A binder for this site on a bacterial HigB family toxin, part of a type II toxin-antitoxin system, faces a surface where charged, polar and greasy side chains lie close together. Covering that surface displaces water, which is favorable for nonpolar groups but costly for any polar group left without a partner. All structures and binding effects described here are computed predictions, not measurements.

The target sequence: MHIITHRRIVTAQQEHPQCASALEQWYRLCKKAEWRNFSELRKLFPSTDKVGDVFVFDIGGNKLRLIAAIHFNTGRVFVRAVLPHKEYDQGGWK

The starting design, an 87-residue minibinder: GVESLSDEEVARLYRRIERRFGPPFRDVIREEGMTPRSAVALFADIIEDDPEAISTLTVDDLEHYLGMLDDPRDARVMRRIIRRLRQ

In silico complex, binder last:
Amino acid sequence: MHIITHRRIVTAQQEHPQCASALEQWYRLCKKAEWRNFSELRKLFPSTDKVGDVFVFDIGGNKLRLIAAIHFNTGRVFVRAVLPHKEYDQGGWK
Amino acid sequence: GVESLSDEEVARLYRRIERRFGPPFRDVIREEGMTPRSAVALFADIIEDDPEAISTLTVDDLEHYLGMLDDPRDARVMRRIIRRLRQ
């Protein structure tokens, strides 16, 4: 998949150093992946939820939520936000 | 980033974006008084990973990318471009 953007992952790693390797692993796995649909995505990331028009990934166990829009037909992943679990649950990201 | 690119590299990227999106893009950049470097910077995050991706960007891709722009001025300019493309 084409990940838009690596810069947002680097920023998230700087803000959450305890999750830096988990974010790096997420980025590398997604970059190598060629998902045609949500079912293929969930084989690699079983805990991923579809919420409206975005996908929400669990990062570092239960520490971060990564929110992305995904265009399977063009192979693009748009990283909208990387939030602590508490901030995600407040719903301000919608 | 875009600030480290030569003027020639910036001009090449600007022409790619203009070729993809045409007058709707060019006219907004002109109306906003933006330099080619500032205009290319609107797409910096997309270009960083793969500049070849410019040729296949859709308006729907730009709508998702709009939600990622942190600078209010950049978001305003991108929104104007998207509006023109959808006319």

Were the binder to carry D61->E in helix 5, how would it fare against the target relative to the starting design? Likely better, and this mutant becomes the running best. The starting design cannot be placed reliably on the target, whereas binder E61 forms a salt bridge with target R76, hydrogen bonds to H71 and T74, and rests against F78. Glutamate keeps aspartate's charge and adds a methylene, so the extra reach plausibly brings the carboxylate to these partners.

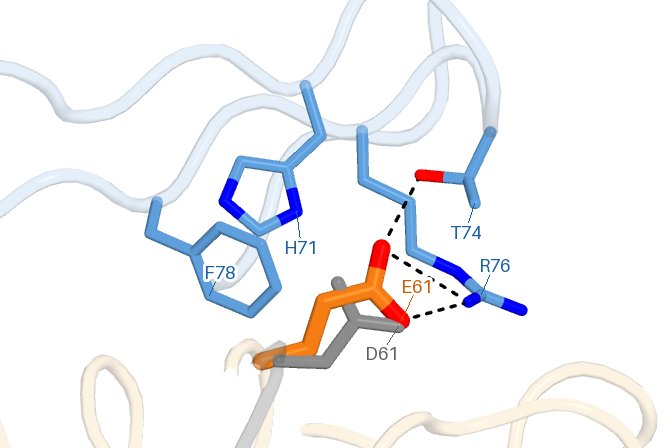
D61->E, with the old side chain in gray, the new one in orange and target H71, T74, R76 and F78 in blue. Here and below, any dashes link polar atoms that lie close in one sampled model; the discussion ignores those that don't recur across predictions.

Is binding preserved, improved or reduced following E61->R? Greatly reduced, by prediction. The binder gives up the carboxylate that pairs with target R76, and its placement becomes uncertain. A positive side chain beside that arginine probably turns attraction into repulsion.

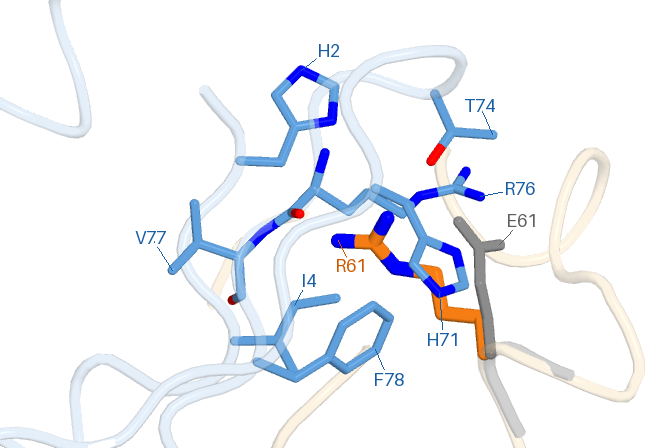
E61->R, laid onto the earlier design's pose, near target H71, T74, R76 and F78.

Do D49->N and D50->A make this binder stickier to the target? No, it is predicted to be less sticky. Binder D49, in helix 3, only grazes target I3 to H6 and Y27, and D50, in the following loop, brushes target H2. With both charges gone, no dependable binding mode emerges. Such light contacts do not explain the loss, and this mutant cannot separate the two replacements.

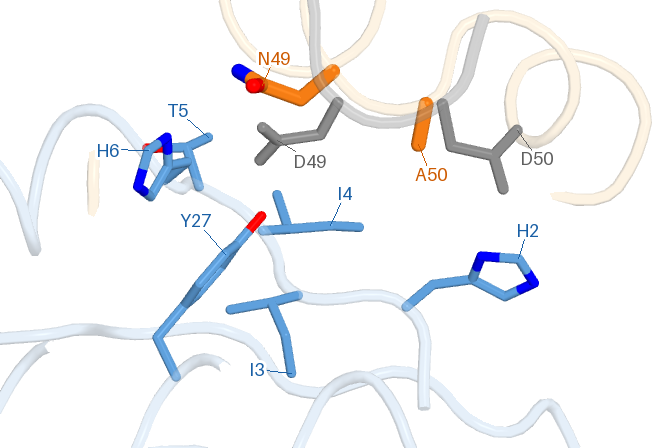
D49->N and D50->A, near target H2 to H6 and Y27.

With E61->Y, is binding tightened or loosened? Much loosened, by the look of the prediction. Tyrosine can hydrogen bond, but it cannot reproduce glutamate's salt bridge to target R76, and its ring may fit poorly among target H71, T74 and F78. The binder no longer has a well-defined position.

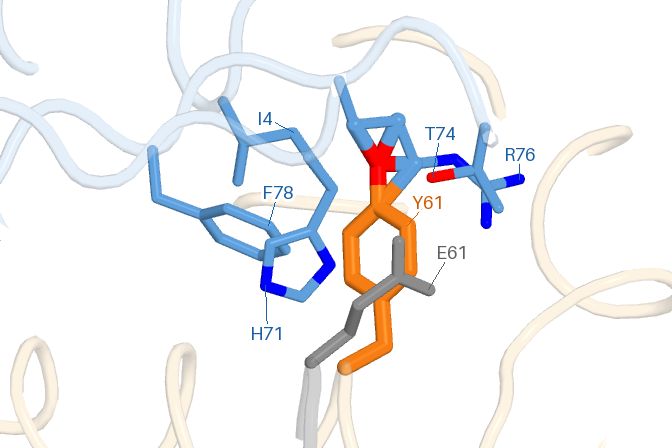
E61->Y, with target I4, H71, T74, R76 and F78.

Does the mutant with D49->N alone bind more tightly than the running best does? No, about as tightly in the model. Asparagine retains a faint contact with target H6, where aspartate skims a wider patch. The charge at binder position 49 thus seems dispensable here, which points to D50->A, alone or in combination, as the trouble in the earlier pair.

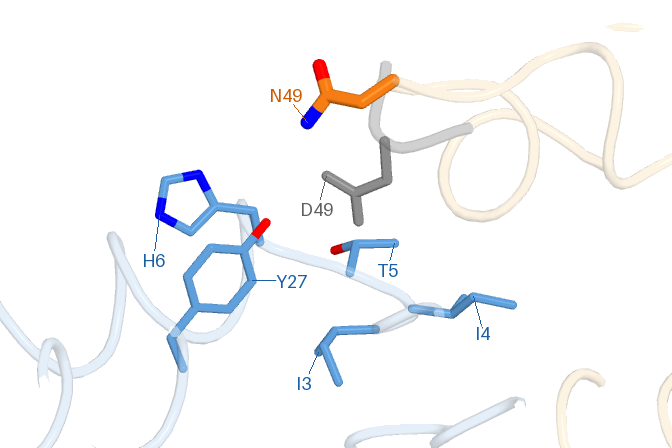
D49->N, beside target I3 to H6 and Y27.

Were the binder to carry A11->E in helix 1, how would it fare? Likely on par with the running best, so the replacement is not kept. Neither side chain makes lasting contact with the target. Elsewhere, binder Y65 meets target F78 and binder E61 loses its hydrogen bond to target H71, with no evident net effect.

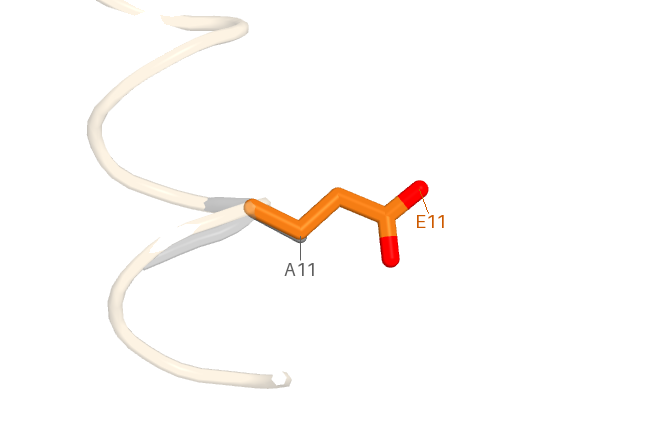
A11->E, with the old binder laid onto the new pose and no target residue near enough to draw.

Is binding preserved, improved or reduced following M68->F in helix 5? Preserved, as computed, and methionine stays. Binder M68 lies against target I4, R8, F78 and V79, with a backbone hydrogen bond to R8. Phenylalanine covers the same residues plus T5, and its backbone bond goes to target R7 while binder G67 takes up one with R8. This largely nonpolar patch appears to accept either hydrophobic side chain.

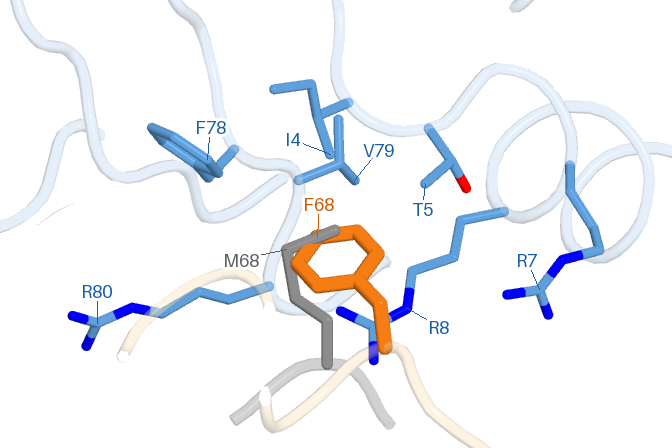
M68->F, among target I4, T5, R7, R8, F78 and V79.

Do E61->I and M68->W make the binder stickier? No, far less sticky by prediction, with no trustworthy docking arrangement. Isoleucine cannot supply glutamate's polar bonds to target H71, T74 and R76, and tryptophan may crowd the patch around target I4 and V79. Earlier losses at binder position 61 suggest that the first replacement could suffice, leaving tryptophan's own effect unknown.

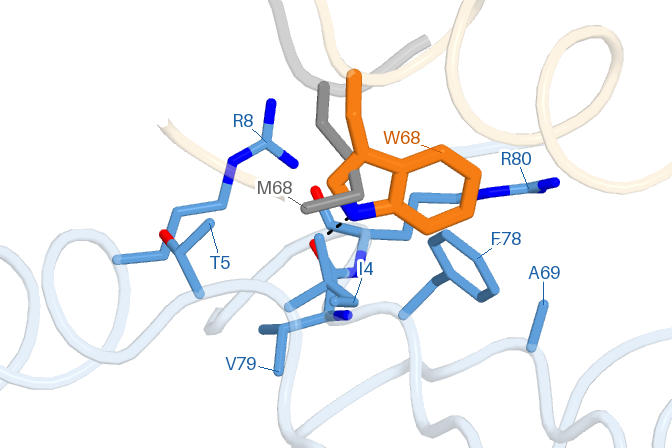
M68->W, with target I4, R8, F78 and V79.

With D45->E in helix 3 and R84->K in helix 6, is binding tightened or loosened? Tightened, the model suggests, and both replacements join the running best. Binder D45 touches target T5 and pairs with R7; the longer E45 adds a hydrogen bond to T5 and pairs with R8 instead. Binder position 84 has no stable target contact before or after, so D45->E is the likelier cause, though it is not tested alone. Meanwhile, binder H64 trades contact with target F78 for a hydrogen bond to target D53, and binder E61 loses its bond to target H71.

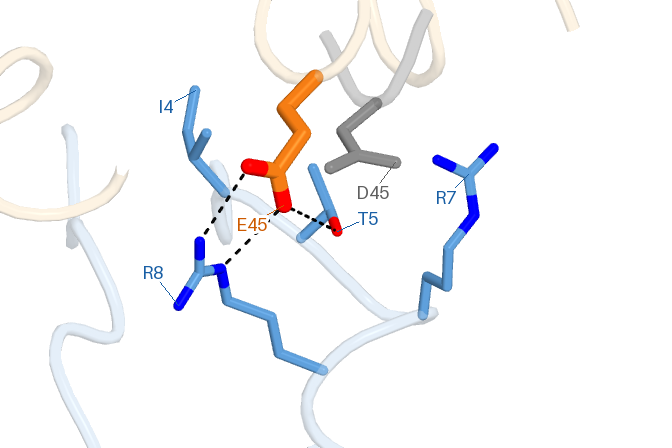
D45->E, beside target I4, T5, R7 and R8.

Does the mutant with L57->H and E61->L bind more tightly than the running best does? No, it is expected to bind far less tightly, and its position is unresolved. Binder L57, in a loop, only skims target R76, while E61 holds that arginine in a salt bridge and hydrogen bonds to target T74. Leucine can do neither, a likely explanation, although the new histidine may contribute.

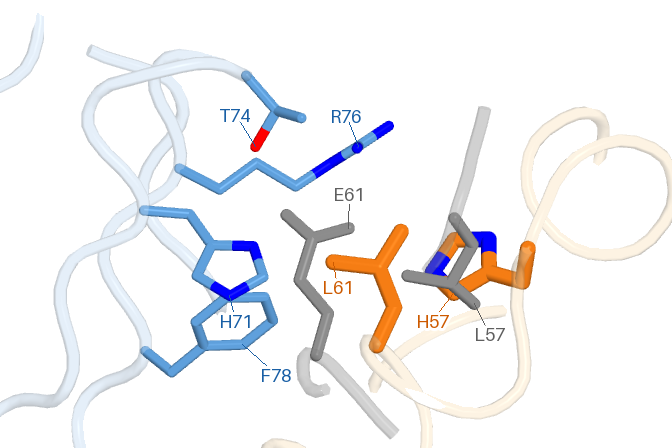
L57->H and E61->L, with target H71, T74, R76 and F78.

How would the binder fare were it to carry D50->L? Likely worse than the running best. Leucine makes fuller contact with target H2 than aspartate does, while binder H64 shifts from target D53 toward H71 and F78. The contacts do not clearly explain the decline. Aspartate may help shape this binder loop or complement the site's positive charge, either of which would also fit the mutant containing D50->A.

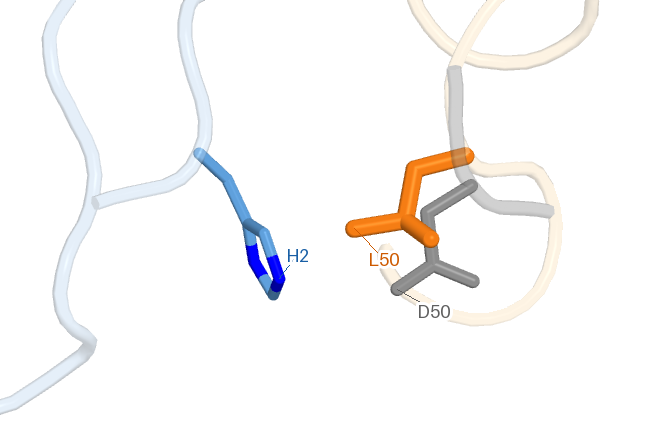
D50->L, next to target H2.

Is binding preserved, improved or reduced following I46->K and E48->W in helix 3? Sharply reduced, according to the prediction, and the binder finds no convincing seat. In the running best, binder I46 leans on target I4 and binder E48 forms a salt bridge with target R7. The pair puts a charge at a nonpolar contact and removes an acid facing an arginine; either could account for the damage.

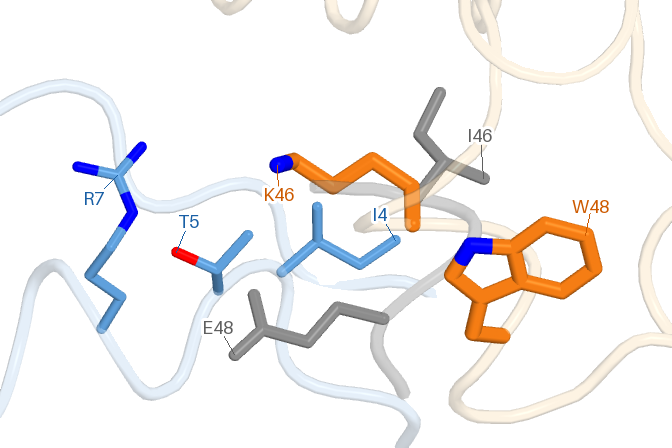
I46->K and E48->W, near target I4, T5 and R7.

Does E45->T make the binder stickier? No, less sticky as modelled. Threonine still touches target T5, but the hydrogen bond to it and the salt bridge to target R8 disappear, and binder I46 parts from target I4. A short, neutral side chain apparently cannot stand in for the long acid.

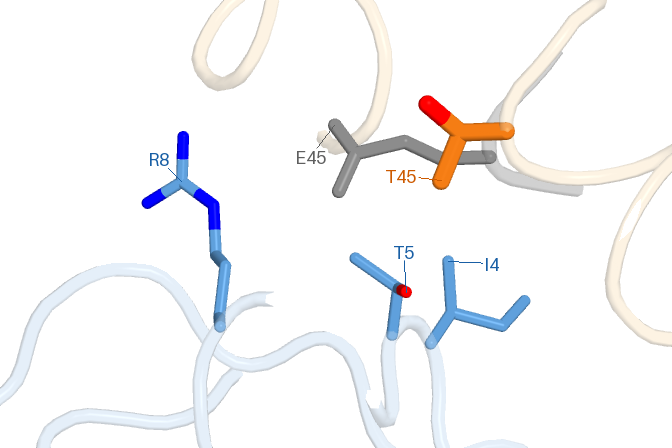
E45->T, with target I4, T5 and R8.

With T56->E in helix 4, is binding tightened or loosened? Loosened, going by the prediction. Threonine's hydrogen bond to target R76 becomes a salt bridge, but binder A53 loses its backbone hydrogen bond to that arginine, and other contacts come and go across the interface. Since target R76 already pairs with binder E61, another long acid may disturb the fit more than it adds attraction.

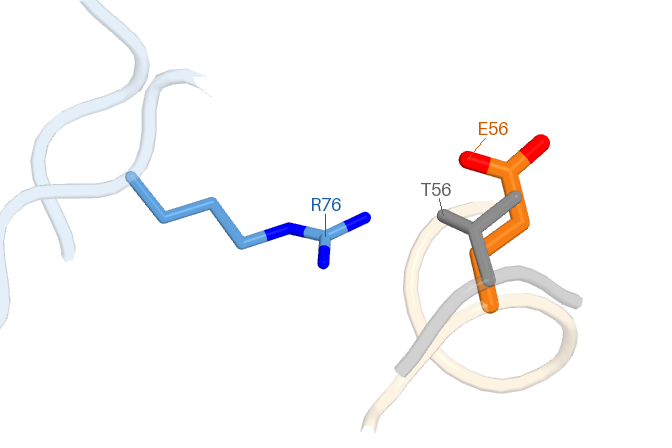
T56->E, beside target R76.

Does the mutant with E45->L and Y65->R bind more tightly than the running best does? No, far less tightly by computation, with no reliable placement. Leucine cannot make binder E45's polar bonds to target T5 and R8. In helix 5, arginine replaces a ring that rests on target F78 and brings positive charge to an arginine-rich site. Both changes look unfavorable, but their shares are unknown.

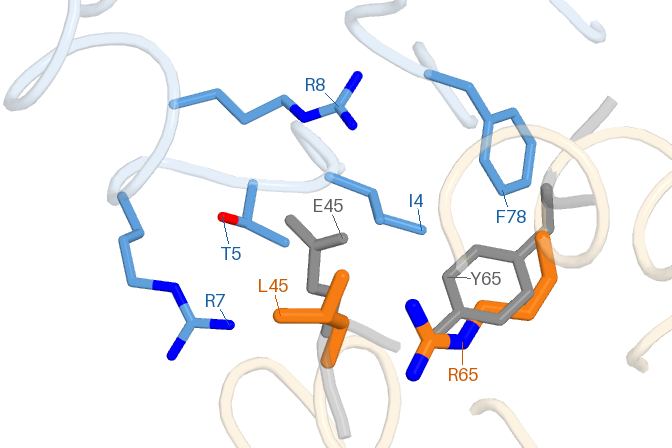
E45->L and Y65->R, with target T5, R7, R8 and F78.

Were the binder to carry E45->A, how would it compare with the running best? Likely worse. Like threonine, alanine stays against target T5 but forfeits the hydrogen bond to it and the salt bridge to target R8. Binder E61 regains its hydrogen bond to target H71 without making up the difference. Together, the two single replacements suggest that the carboxylate at binder position 45 matters.

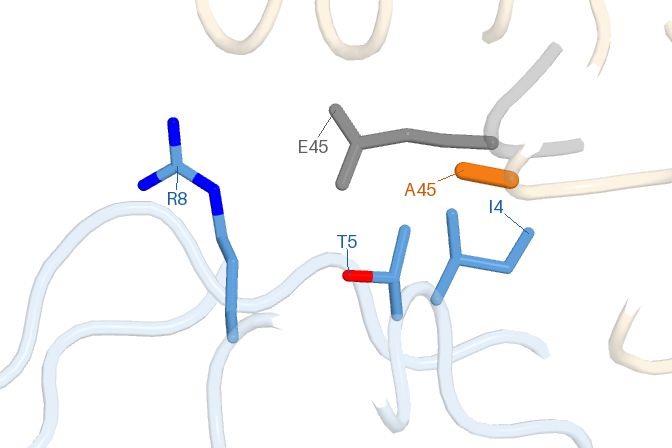
E45->A, near target I4, T5 and R8.

Is binding preserved, improved or reduced following E48->Q and L57->I? Reduced, in the model. Glutamine loses the salt bridge to target R7 and merely brushes T5, while isoleucine reaches target F78 in place of leucine's slight contact with R76. Binder E45 also loses its hydrogen bond to target T5, and binder I46 leaves target I4. The missing charge is a reasonable suspect, but neither replacement is isolated.

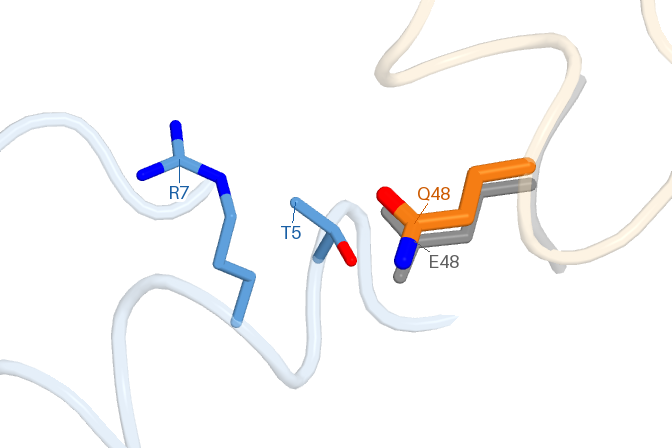
E48->Q, with target T5 and R7.

Does H64->M in helix 5 stay out of the picture while T56->Y and E61->L are made, and do those two make the binder stickier? Only those two are changed, and the result is predicted to be far less sticky, with an uncertain position on the target. Binder T56 and E61 both engage target R76 in the running best. Leucine removes the salt bridge, echoing the other losses at position 61, so little can be concluded about the bulky tyrosine.

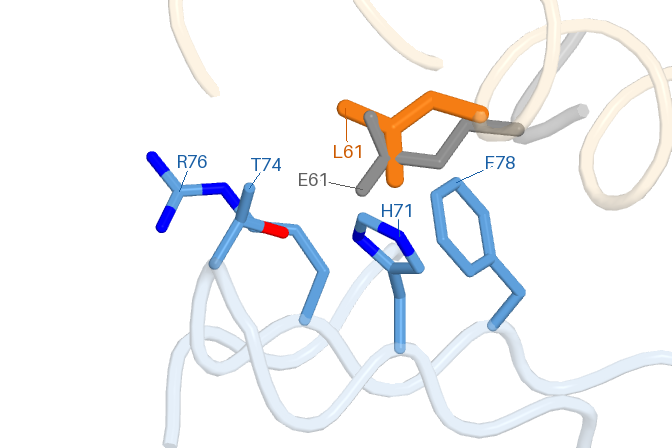
E61->L, among target H71, T74, R76 and F78.

With H64->M, is binding tightened or loosened? Greatly tightened, by the look of the prediction, and this mutant becomes the running best. Binder H64 hydrogen bonds to target D53 and H71 and touches A69. Methionine gives up those bonds and settles against target A69, I70, H71 and F78. A flexible, nonpolar side chain probably suits this mostly hydrophobic patch better, avoiding the cost of stripping water from histidine. Elsewhere, binder D49 and E61 gain hydrogen bonds to target H2 and H71 respectively, while binder E45, I46 and A53 shed some contact.

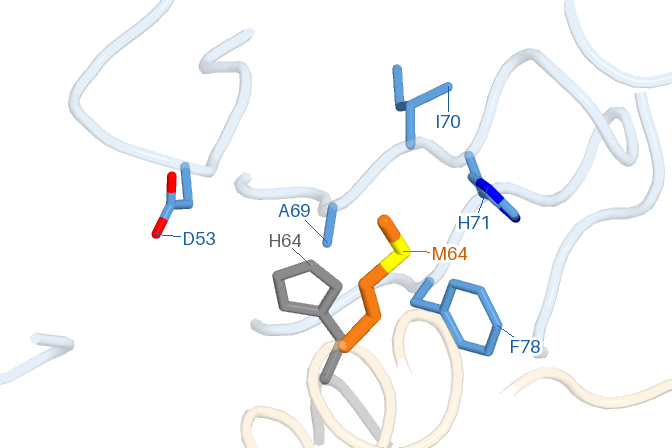
H64->M, with target D53, A69, I70, H71 and F78.

The best design overall carries D45->E, D61->E, H64->M and R84->K. It is predicted to bind far better than the starting design, through a confidently modelled interface.

Its sequence: GVESLSDEEVARLYRRIERRFGPPFRDVIREEGMTPRSAVALFAEIIEDDPEAISTLTVDELEMYLGMLDDPRDARVMRRIIRKLRQ

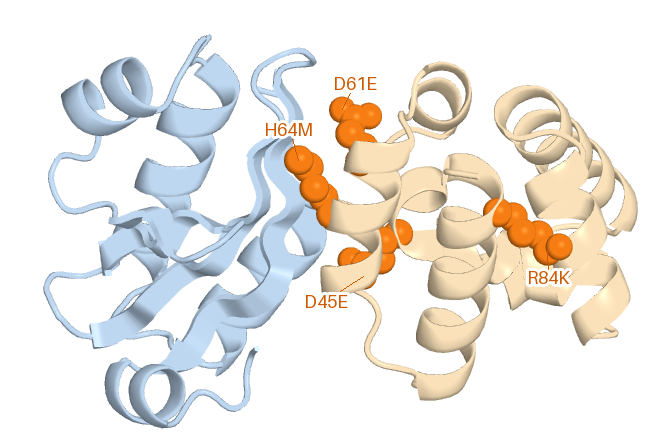
The whole final complex, with the target in pale blue, the binder in pale orange and side chains that differ from the start as orange spheres.

Against this target, the predictions favor hydrophobic contact on the strands, flanked by acids that reach the arginines. The clearest preference is glutamate at binder position 61, facing target H71, T74 and R76: aspartate does worse, and every mutant that replaces the glutamate with a basic, aromatic or aliphatic residue does far worse. Glutamate is also favored at binder position 45, for target T5 and R8, and, on the weaker evidence of paired replacements, at 48, for target R7. The nonpolar surface around target F78 is met by binder M64, Y65 and M68, with methionine much preferred to histidine at 64 and phenylalanine an even trade at 68.

The predictions also favor keeping threonine at binder position 56 and aspartate at 50. They argue against removing the acids that pair with target arginines, bringing positive charge to this face, or assuming that a new salt bridge or nonpolar contact must help regardless of what it displaces.